# Side-chain changes in a nanobody against a Nocardia SMI1/KNR4 family protein

The starting design is a 113-residue nanobody modelled against an SMI1/KNR4 family protein from Nocardia.

Target sequence: MSRESADARQDELFRLIWDAMVEAAPPDWLRLDLMYMSVGDATELTLWGAWHEPELRSLDVPEPVELALQELRSTMYKPGEGTWFAARFYLTAPRQEFVIFDFDNDPAFENPIDPSEWRRDIALYPRDPQFVQKWLRELLT

Starting nanobody: QVQLQESGGGLVQPGGSLRLSCAASGTRSGLLYAGWYRQAPGKERELVASIFGEVEPLYAESVEGRFTISRDNVKNTLYLQMNSLKPEDTAMYYCRDMKRDSWGQGTQVTVSS

Structure prediction before any mutation:
Amino acid sequence: MSRESADARQDELFRLIWDAMVEAAPPDWLRLDLMYMSVGDATELTLWGAWHEPELRSLDVPEPVELALQELRSTMYKPGEGTWFAARFYLTAPRQEFVIFDFDNDPAFENPIDPSEWRRDIALYPRDPQFVQKWLRELLT
Amino acid sequence: QVQLQESGGGLVQPGGSLRLSCAASGTRSGLLYAGWYRQAPGKERELVASIFGEVEPLYAESVEGRFTISRDNVKNTLYLQMNSLKPEDTAMYYCRDMKRDSWGQGTQVTVSS
Repeated sequence: MSRESADARQDELFRLIWDAMVEAAPPDWLRLDLMYMSVGDATELTLWGAWHEPELRSLDVPEPVELALQELRSTMYKPGEGTWFAARFYLTAPRQEFVIFDFDNDPAFENPIDPSEWRRDIALYPRDPQFVQKWLRELLT
Repeated sequence: QVQLQESGGGLVQPGGSLRLSCAASGTRSGLLYAGWYRQAPGKERELVASIFGEVEPLYAESVEGRFTISRDNVKNTLYLQMNSLKPEDTAMYYCRDMKRDSWGQGTQVTVSS
């Protein structure tokens, strides 16, 4: 895949995720917050929304979104540097889009995951020693 | 499971201030989607303020400009700073973790001269 084709695919995946978040939300949302964490085969994915009332709502995440996030994660791998463990997609009405990827910090999985998931993930997305943080090194030993 | 413990309630004169705390335990991800509710005698419980991840908090119209919700990620504690208190703010105040649908036991705030 050429550099230009990889960039185009990433743009397509971003578009898919943003559009799906909006489609999943009942009308008149003020904020949408999608959070995704992935390590090995372990994942957590949530979508929350806020409306005029301060009450927050959990929304069902459309099935294609997780597949898009998995592919995005693989396309963002940098050989020897790894890929991100967590992504957060914010939407603020009418459509301000903001995303954060976390390559370096321990993702806060709600349910602790088996250390074998970390080893599996590092085998898929290897990191040179200087890119293995202390907390990650401790999990791998 | 997550456990929530509120503190900081008490008796205060009108115009005064109080700071409520809600310490969370039993969670790795902390309080990402959480809020403060209140229930006055004879009334339904109402949401007064909520934290929505790391974006700007949301407030009920009746407390906007007077109350500030915040979170300390290191202490895993949710706060409610209540300024310019009015008798109408008298209620039992509850912390709720909306992600896990968990409630604290409440802390009483009484605004009276």

Residues are numbered sequentially along each chain, not by an antibody scheme. Every structure and outcome here comes from computation, with nothing measured in an assay.

The nanobody sits across a set of target strands and nearby loops. Its CDR2 residue Phe52 lies against a patch including the target's Arg31, Asp33, Trp48 and Leu56, with Tyr33 of CDR1 and Met98 and Lys99 of CDR3 alongside. The binder's Arg28, Ser29 and Arg100 hold the target loop around Glu110, while its Tyr37 and Arg96 bond to the target's Glu55. Each mutant changes the running best, initially this design, and is compared with it.

## Tryptophan in place of Tyr59

Does tryptophan in place of Tyr59 help, hurt or leave binding alone?

It is predicted to be neutral. This CDR2 tyrosine has no stable contact, and the larger ring only grazes the target's Pro54. The binder's Tyr37 and Arg96 lose their bonds to the target's Glu55, apparently at little cost. Tyr59 stays.

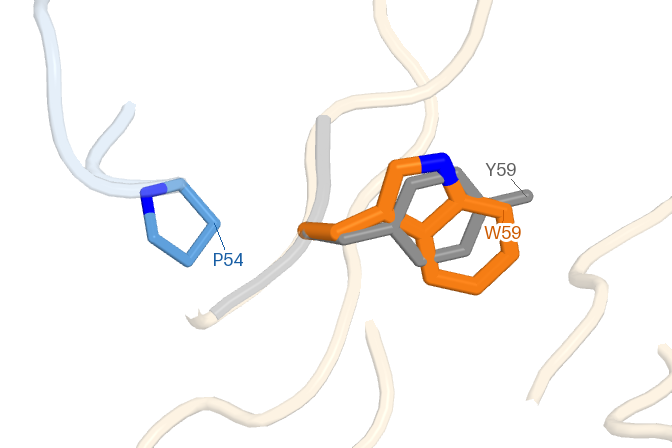
Tryptophan in place of Tyr59 near the target's Pro54, with the old side chain gray, the new one orange and the target blue. In every panel, a dashed line is a polar contact in that particular model; the text follows the consensus of the predictions, so the two can differ.

## Tyrosine in place of Thr27

What is the best estimate for binding with tyrosine in place of Thr27?

Binding is preserved, by this estimate. The CDR1 threonine only brushes the target's Glu110, and tyrosine finds no lasting partner, so little is lost or gained. The change is dropped.

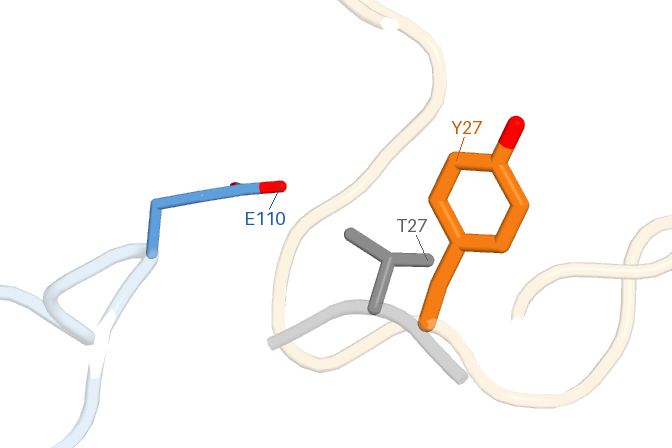
Tyrosine in place of Thr27, with the target's Glu110.

## Alanine in place of Arg28, serine in place of Arg100

With alanine in place of Arg28 and serine in place of Arg100, how well does the nanobody bind?

Less well than before, the prediction says. In CDR1, Arg28 hydrogen-bonds to the backbone of the target's Phe109 and rests on Pro112, whereas alanine just meets Ala108. In CDR3, serine gives up the salt bridge to the target's Glu110. Removing long, positive side chains from an acidic loop plausibly explains the loss, though neither change is tested alone. Both arginines stay.

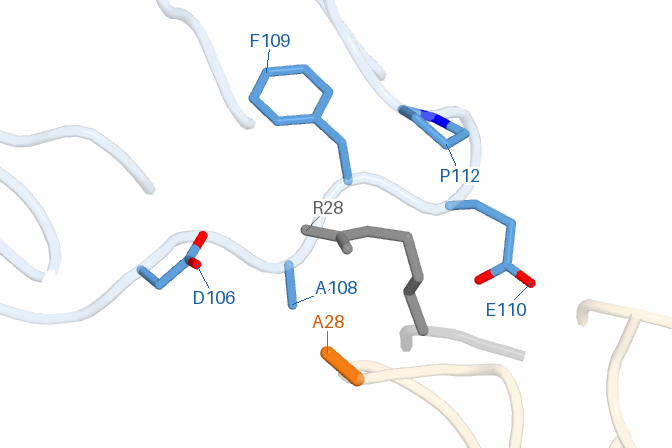
Alanine in place of Arg28, with the target's Asp106, Ala108, Phe109, Glu110 and Pro112.

## Histidine in place of Phe52

Is there any binding penalty from histidine in place of Phe52?

Yes, a penalty is predicted. Phenylalanine spreads over the target's Arg31 to Asp33, Trp48 to Ala50 and Leu56, while histidine keeps only Leu56. CDR1 also rearranges its bonds to the acidic loop. The more polar ring seems a poor match for this largely nonpolar patch, and it is discarded.

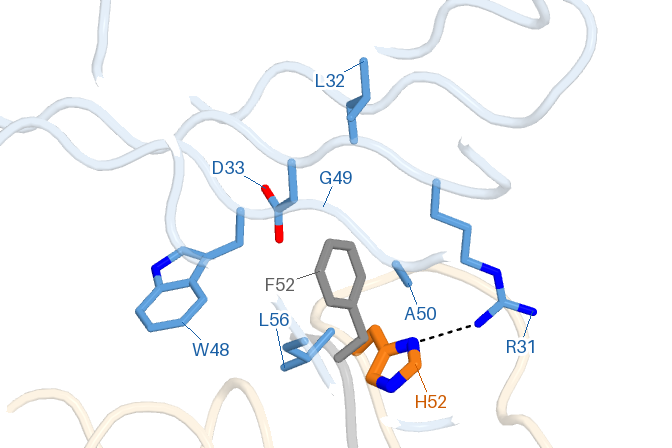
Histidine in place of Phe52, with target residues including Arg31, Asp33, Trp48 and Leu56.

## Lysine in place of Ser29

Does lysine in place of Ser29 make this a better binder?

No, it is computed to be about the same. Serine in CDR1 hydrogen-bonds to the target's Glu110. Lysine instead lies along the target's Met37 and Ala108 and forms a salt bridge with Glu44. The exchange appears roughly even, and Ser29 remains.

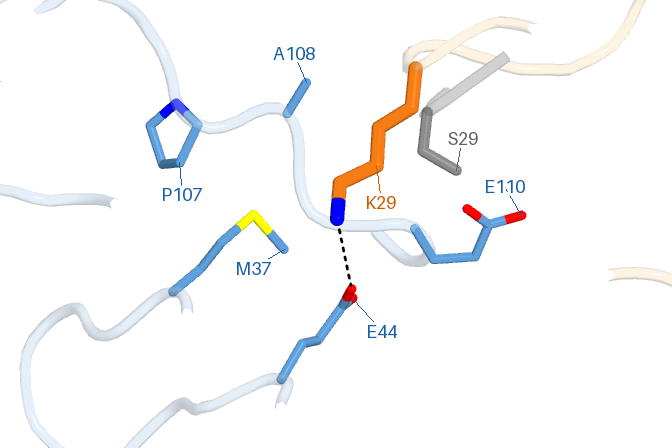
Lysine in place of Ser29, with the target's Met37, Glu44, Pro107, Ala108 and Glu110.

## Valine in place of Ile51

Is valine in place of Ile51 expected to raise or lower affinity?

It is expected to do neither. Both branched side chains at this CDR2 position make only glancing contact with the target's Leu56, so shortening it probably matters little. The running best is unchanged.

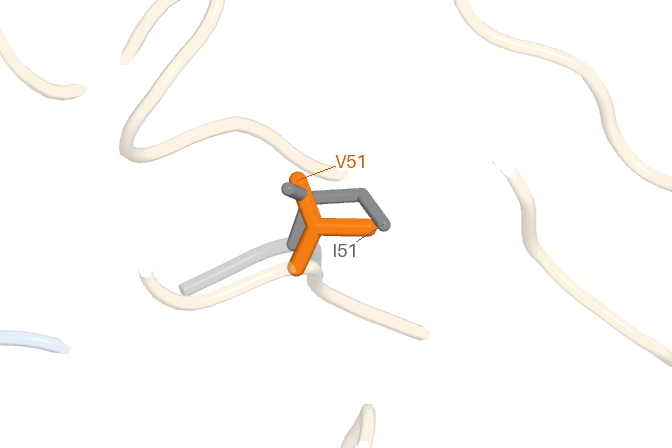
Valine in place of Ile51, with no target residue close enough to draw.

## Glycine in place of Glu56

How does glycine in place of the binder's Glu56 rate: helpful, harmful or neutral?

It rates as neutral in the prediction. The CDR2 glutamate skims the target's Arg31, and glycine hydrogen-bonds to that residue through its backbone. The bonds to the target's Glu55 disappear again, suggesting they are dispensable. Glutamate stays.

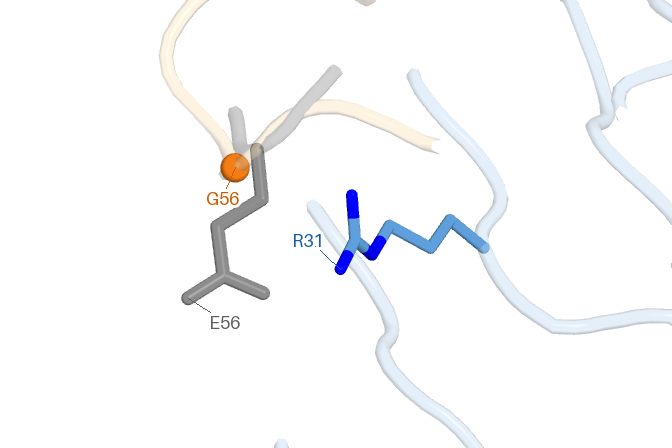
Glycine in place of Glu56, with the target's Arg31.

## Asparagine in place of Thr27

Is asparagine in place of Thr27 estimated to strengthen, weaken or preserve binding?

It preserves binding, by this estimate. Like tyrosine, asparagine loses the faint contact with the target's Glu110 and makes no steady replacement. This position appears tolerant in the starting design, and threonine is retained.

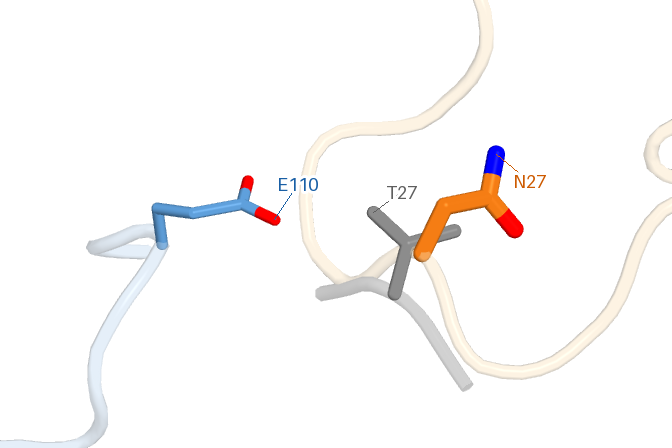
Asparagine in place of Thr27, with the target's Glu110.

## Lysine in place of Thr27, tryptophan in place of Gly53

How well does the mutant with lysine in place of Thr27 and tryptophan in place of Gly53 bind?

Far less well, according to the prediction. No reliable bound arrangement emerges, so its contacts cannot be read. In the running best, Gly53 of CDR2 lightly touches the target's Asp33 and Arg88, where a bulky ring may not fit. The tolerance at position 27 makes tryptophan the likelier cause, but this is unproven. Neither change is kept.

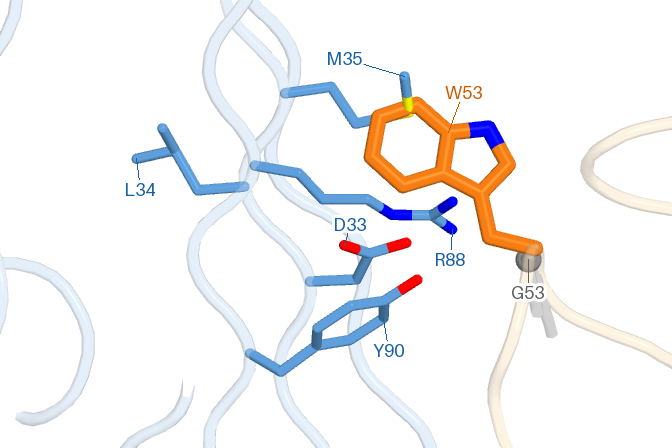
Tryptophan in place of Gly53, laid onto the earlier design's pose, with target residues including Asp33, Met35, Arg88 and Tyr90.

## Isoleucine in place of Phe52

Is there any binding penalty from isoleucine in place of Phe52?

None, and the prediction shows a bonus. Isoleucine keeps the target's Arg31, Asp33, Trp48, Gly49 and Leu56, but releases its Leu32 and Ala50. The binder's Leu58 now reaches the target's Leu30 and Ala50, and the binder's Glu54 rests against the target's Arg88. A compact side chain that, unlike histidine, remains nonpolar may let CDR2 settle more closely. This mutant becomes the running best.

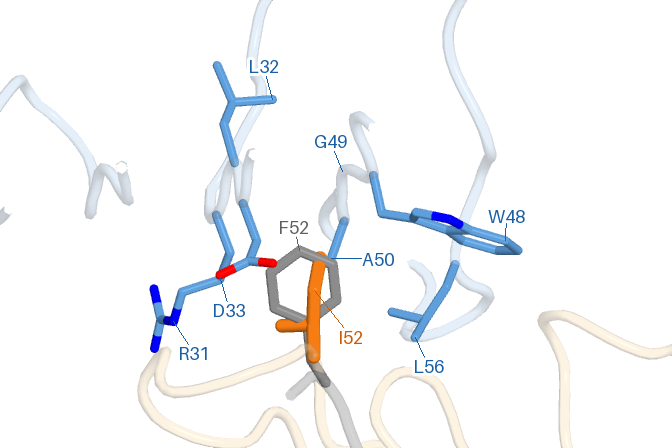
Isoleucine in place of Phe52, with target residues including Arg31, Asp33, Trp48 and Leu56.

## Phenylalanine in place of Met98, histidine in place of Arg100

Do phenylalanine in place of Met98 and histidine in place of Arg100 make a better binder?

Yes, they are predicted to. Phenylalanine meets the same target residues as methionine, Trp48 and Leu56, perhaps more snugly with its rigid ring. Histidine trades the salt bridge with the target's Glu110 for a hydrogen bond and close packing. The credit cannot be divided between these CDR3 changes, and both join the running best.

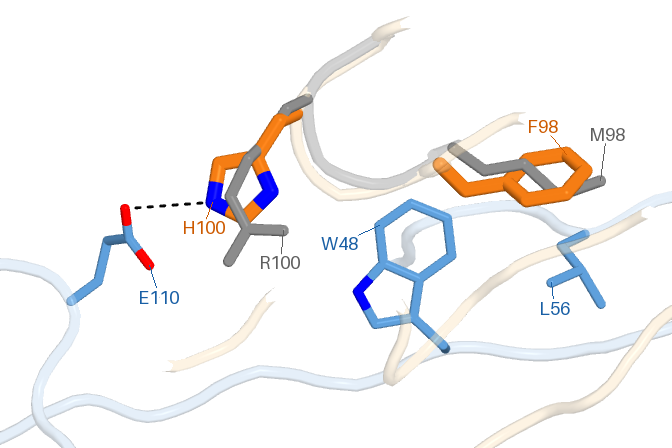
Phenylalanine in place of Met98 and histidine in place of Arg100, with the target's Trp48, Leu56 and Glu110.

## Phenylalanine in place of Ile52, arginine in place of His100

Are phenylalanine in place of Ile52 and arginine in place of His100 expected to enhance or reduce affinity?

They are expected to reduce it. Phenylalanine regains its wider footprint and arginine its salt bridge to the target's Glu110. However, the binder's Thr27 lets go of that glutamate, and its Arg28 leaves the target's Asp106 and Ala108. A looser CDR1 may contribute, but this mutant cannot separate the two changes. Both are dropped.

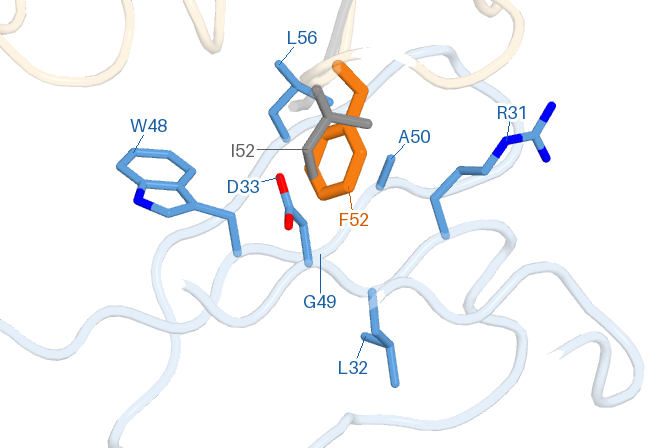
Phenylalanine in place of Ile52, with target residues including Arg31, Trp48, Ala50 and Leu56.

## Arginine in place of Leu32, tyrosine in place of Phe98

Do arginine in place of the binder's Leu32 and tyrosine in place of Phe98 help, hurt or neither?

Together they are modelled as neutral. In CDR1, leucine grazes the target's Arg88, while arginine lies against its Met35. Tyrosine keeps phenylalanine's contacts with the target's Trp48 and Leu56, as a similar ring might. New hydrogen bonds from the binder's Ser29 and Tyr33 bring no net gain, and the running best stands.

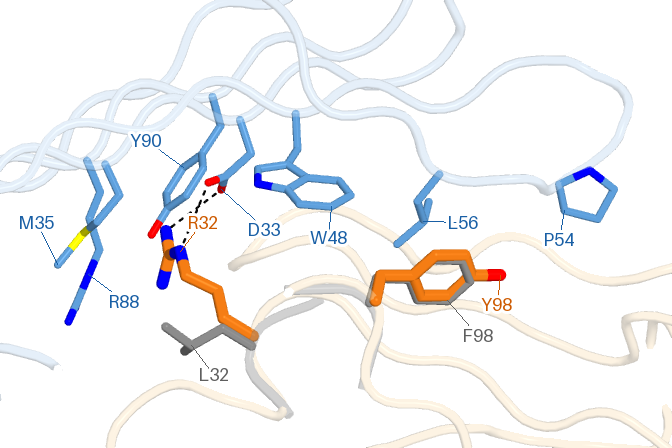
Arginine in place of Leu32 and tyrosine in place of Phe98, with target residues including Met35, Trp48, Leu56 and Arg88.

## Phenylalanine in place of Leu58

What is the best estimate for binding with phenylalanine in place of Leu58?

Binding weakens, by this estimate. Both CDR2 side chains touch the target's Leu30 and Arg31, but the ring exchanges Pro54 for Ala50. That modest shift does not clearly explain the loss, though leucine's shape may fit better. Leu58 stays.

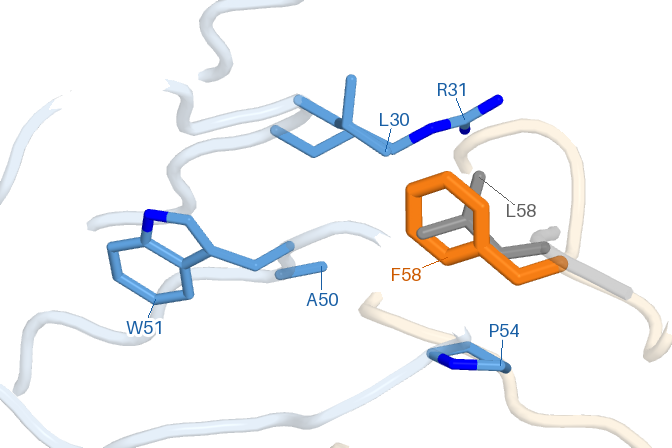
Phenylalanine in place of Leu58, with the target's Leu30, Arg31, Ala50, Trp51 and Pro54.

## Leucine in place of Tyr33, methionine in place of Phe98

With leucine in place of Tyr33 and methionine in place of Phe98, how well does the nanobody bind?

Much less well, by prediction. Leucine touches the target's Met35 and Trp48 but cannot supply tyrosine's hydrogen bond to the target's Asp33. Methionine keeps the target's Leu56 and loses Trp48, as does the binder's Ile52. Removing both rings seems to loosen the center of the interface. Methionine was present in earlier designs, which casts suspicion on leucine without isolating it. Neither is kept.

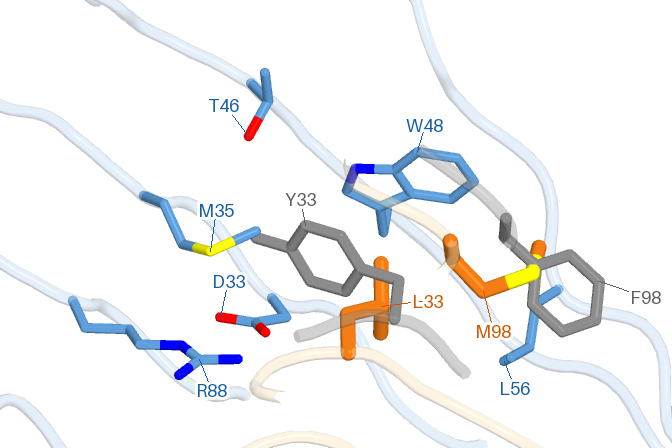
Leucine in place of Tyr33 and methionine in place of Phe98, with target residues including Asp33, Met35, Trp48 and Leu56.

## Phenylalanine in place of Ile52

Is there any binding penalty from phenylalanine in place of Ile52 on its own?

Yes, a penalty is computed. The ring adds the target's Leu32 and Ala50 to isoleucine's contacts, and nothing else shifts notably. The contacts alone do not explain this, but it agrees with the earlier preference for isoleucine and suggests that fit matters more than coverage. Ile52 stays.

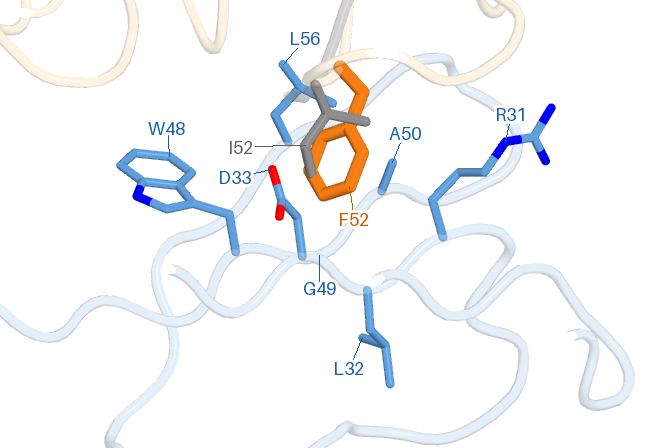
Phenylalanine alone in place of Ile52, with target residues including Arg31, Leu32, Trp48 and Ala50.

## Aspartate in place of Gly53

Does aspartate in place of Gly53 make this a better binder?

Yes, in the prediction it does. Where glycine hardly reaches the target's Arg88, aspartate rests against it and forms a salt bridge. The binder's Arg28 gains a hydrogen bond to the backbone of the target's Pro107, although Ile52 loses the target's Trp48 and Gly49. A short acidic side chain probably supplies the complementary charge without much bulk. This mutant becomes the running best.

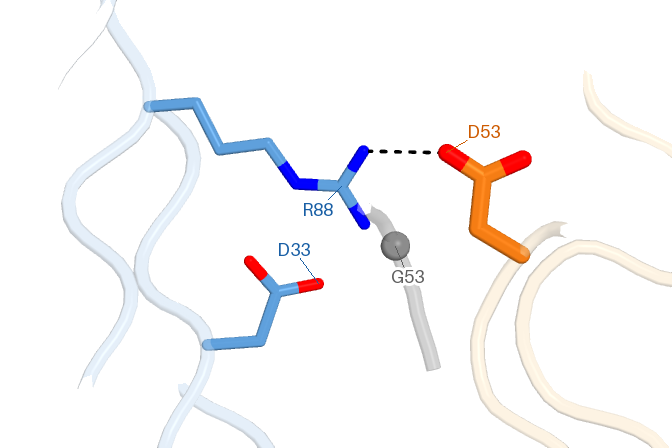
Aspartate in place of Gly53, with the target's Asp33 and Arg88.

## What this target wants

The best design overall carries Ile52, Asp53, Phe98 and His100. It is predicted to bind far better than the start, with a confidently modelled interface.

Final nanobody: QVQLQESGGGLVQPGGSLRLSCAASGTRSGLLYAGWYRQAPGKERELVASIIDEVEPLYAESVEGRFTISRDNVKNTLYLQMNSLKPEDTAMYYCRDFKHDSWGQGTQVTVSS

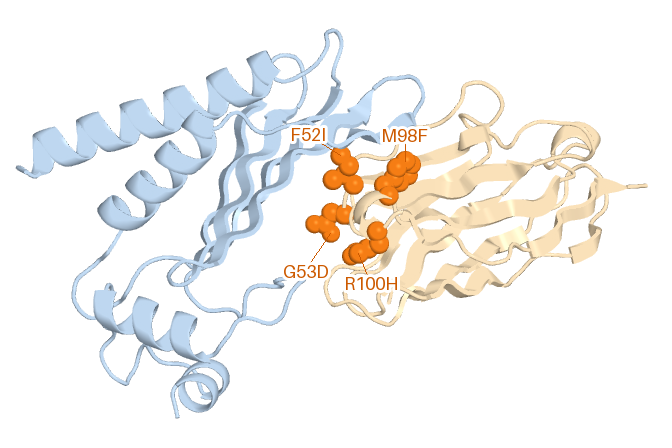
The final complex, with the target pale blue, the binder pale orange and side chains that differ from the start as orange spheres.

The predictions favor a well-fitted nonpolar center around the target's Trp48 and Leu56. On the binder, that means isoleucine at 52, leucine at 58 beside the target's Leu30 and Pro54, and probably an aromatic ring at 98. Tyr33 looks worth keeping for its packing and its hydrogen bond to the target's Asp33.

Around that center, they favor aspartate at binder position 53, facing the target's Arg88. Arg28 and His100 suit the target's acidic loop from Asp106 to Glu110, although that evidence comes from paired changes. The single changes tried at binder positions 27, 29, 51, 56 and 59 make little difference, and bonds to the target's Glu55 seem optional.

The predictions argue against histidine or phenylalanine at 52, phenylalanine at 58, shortening both 28 and 100, removing the rings at both 33 and 98, and probably a bulky residue at 53.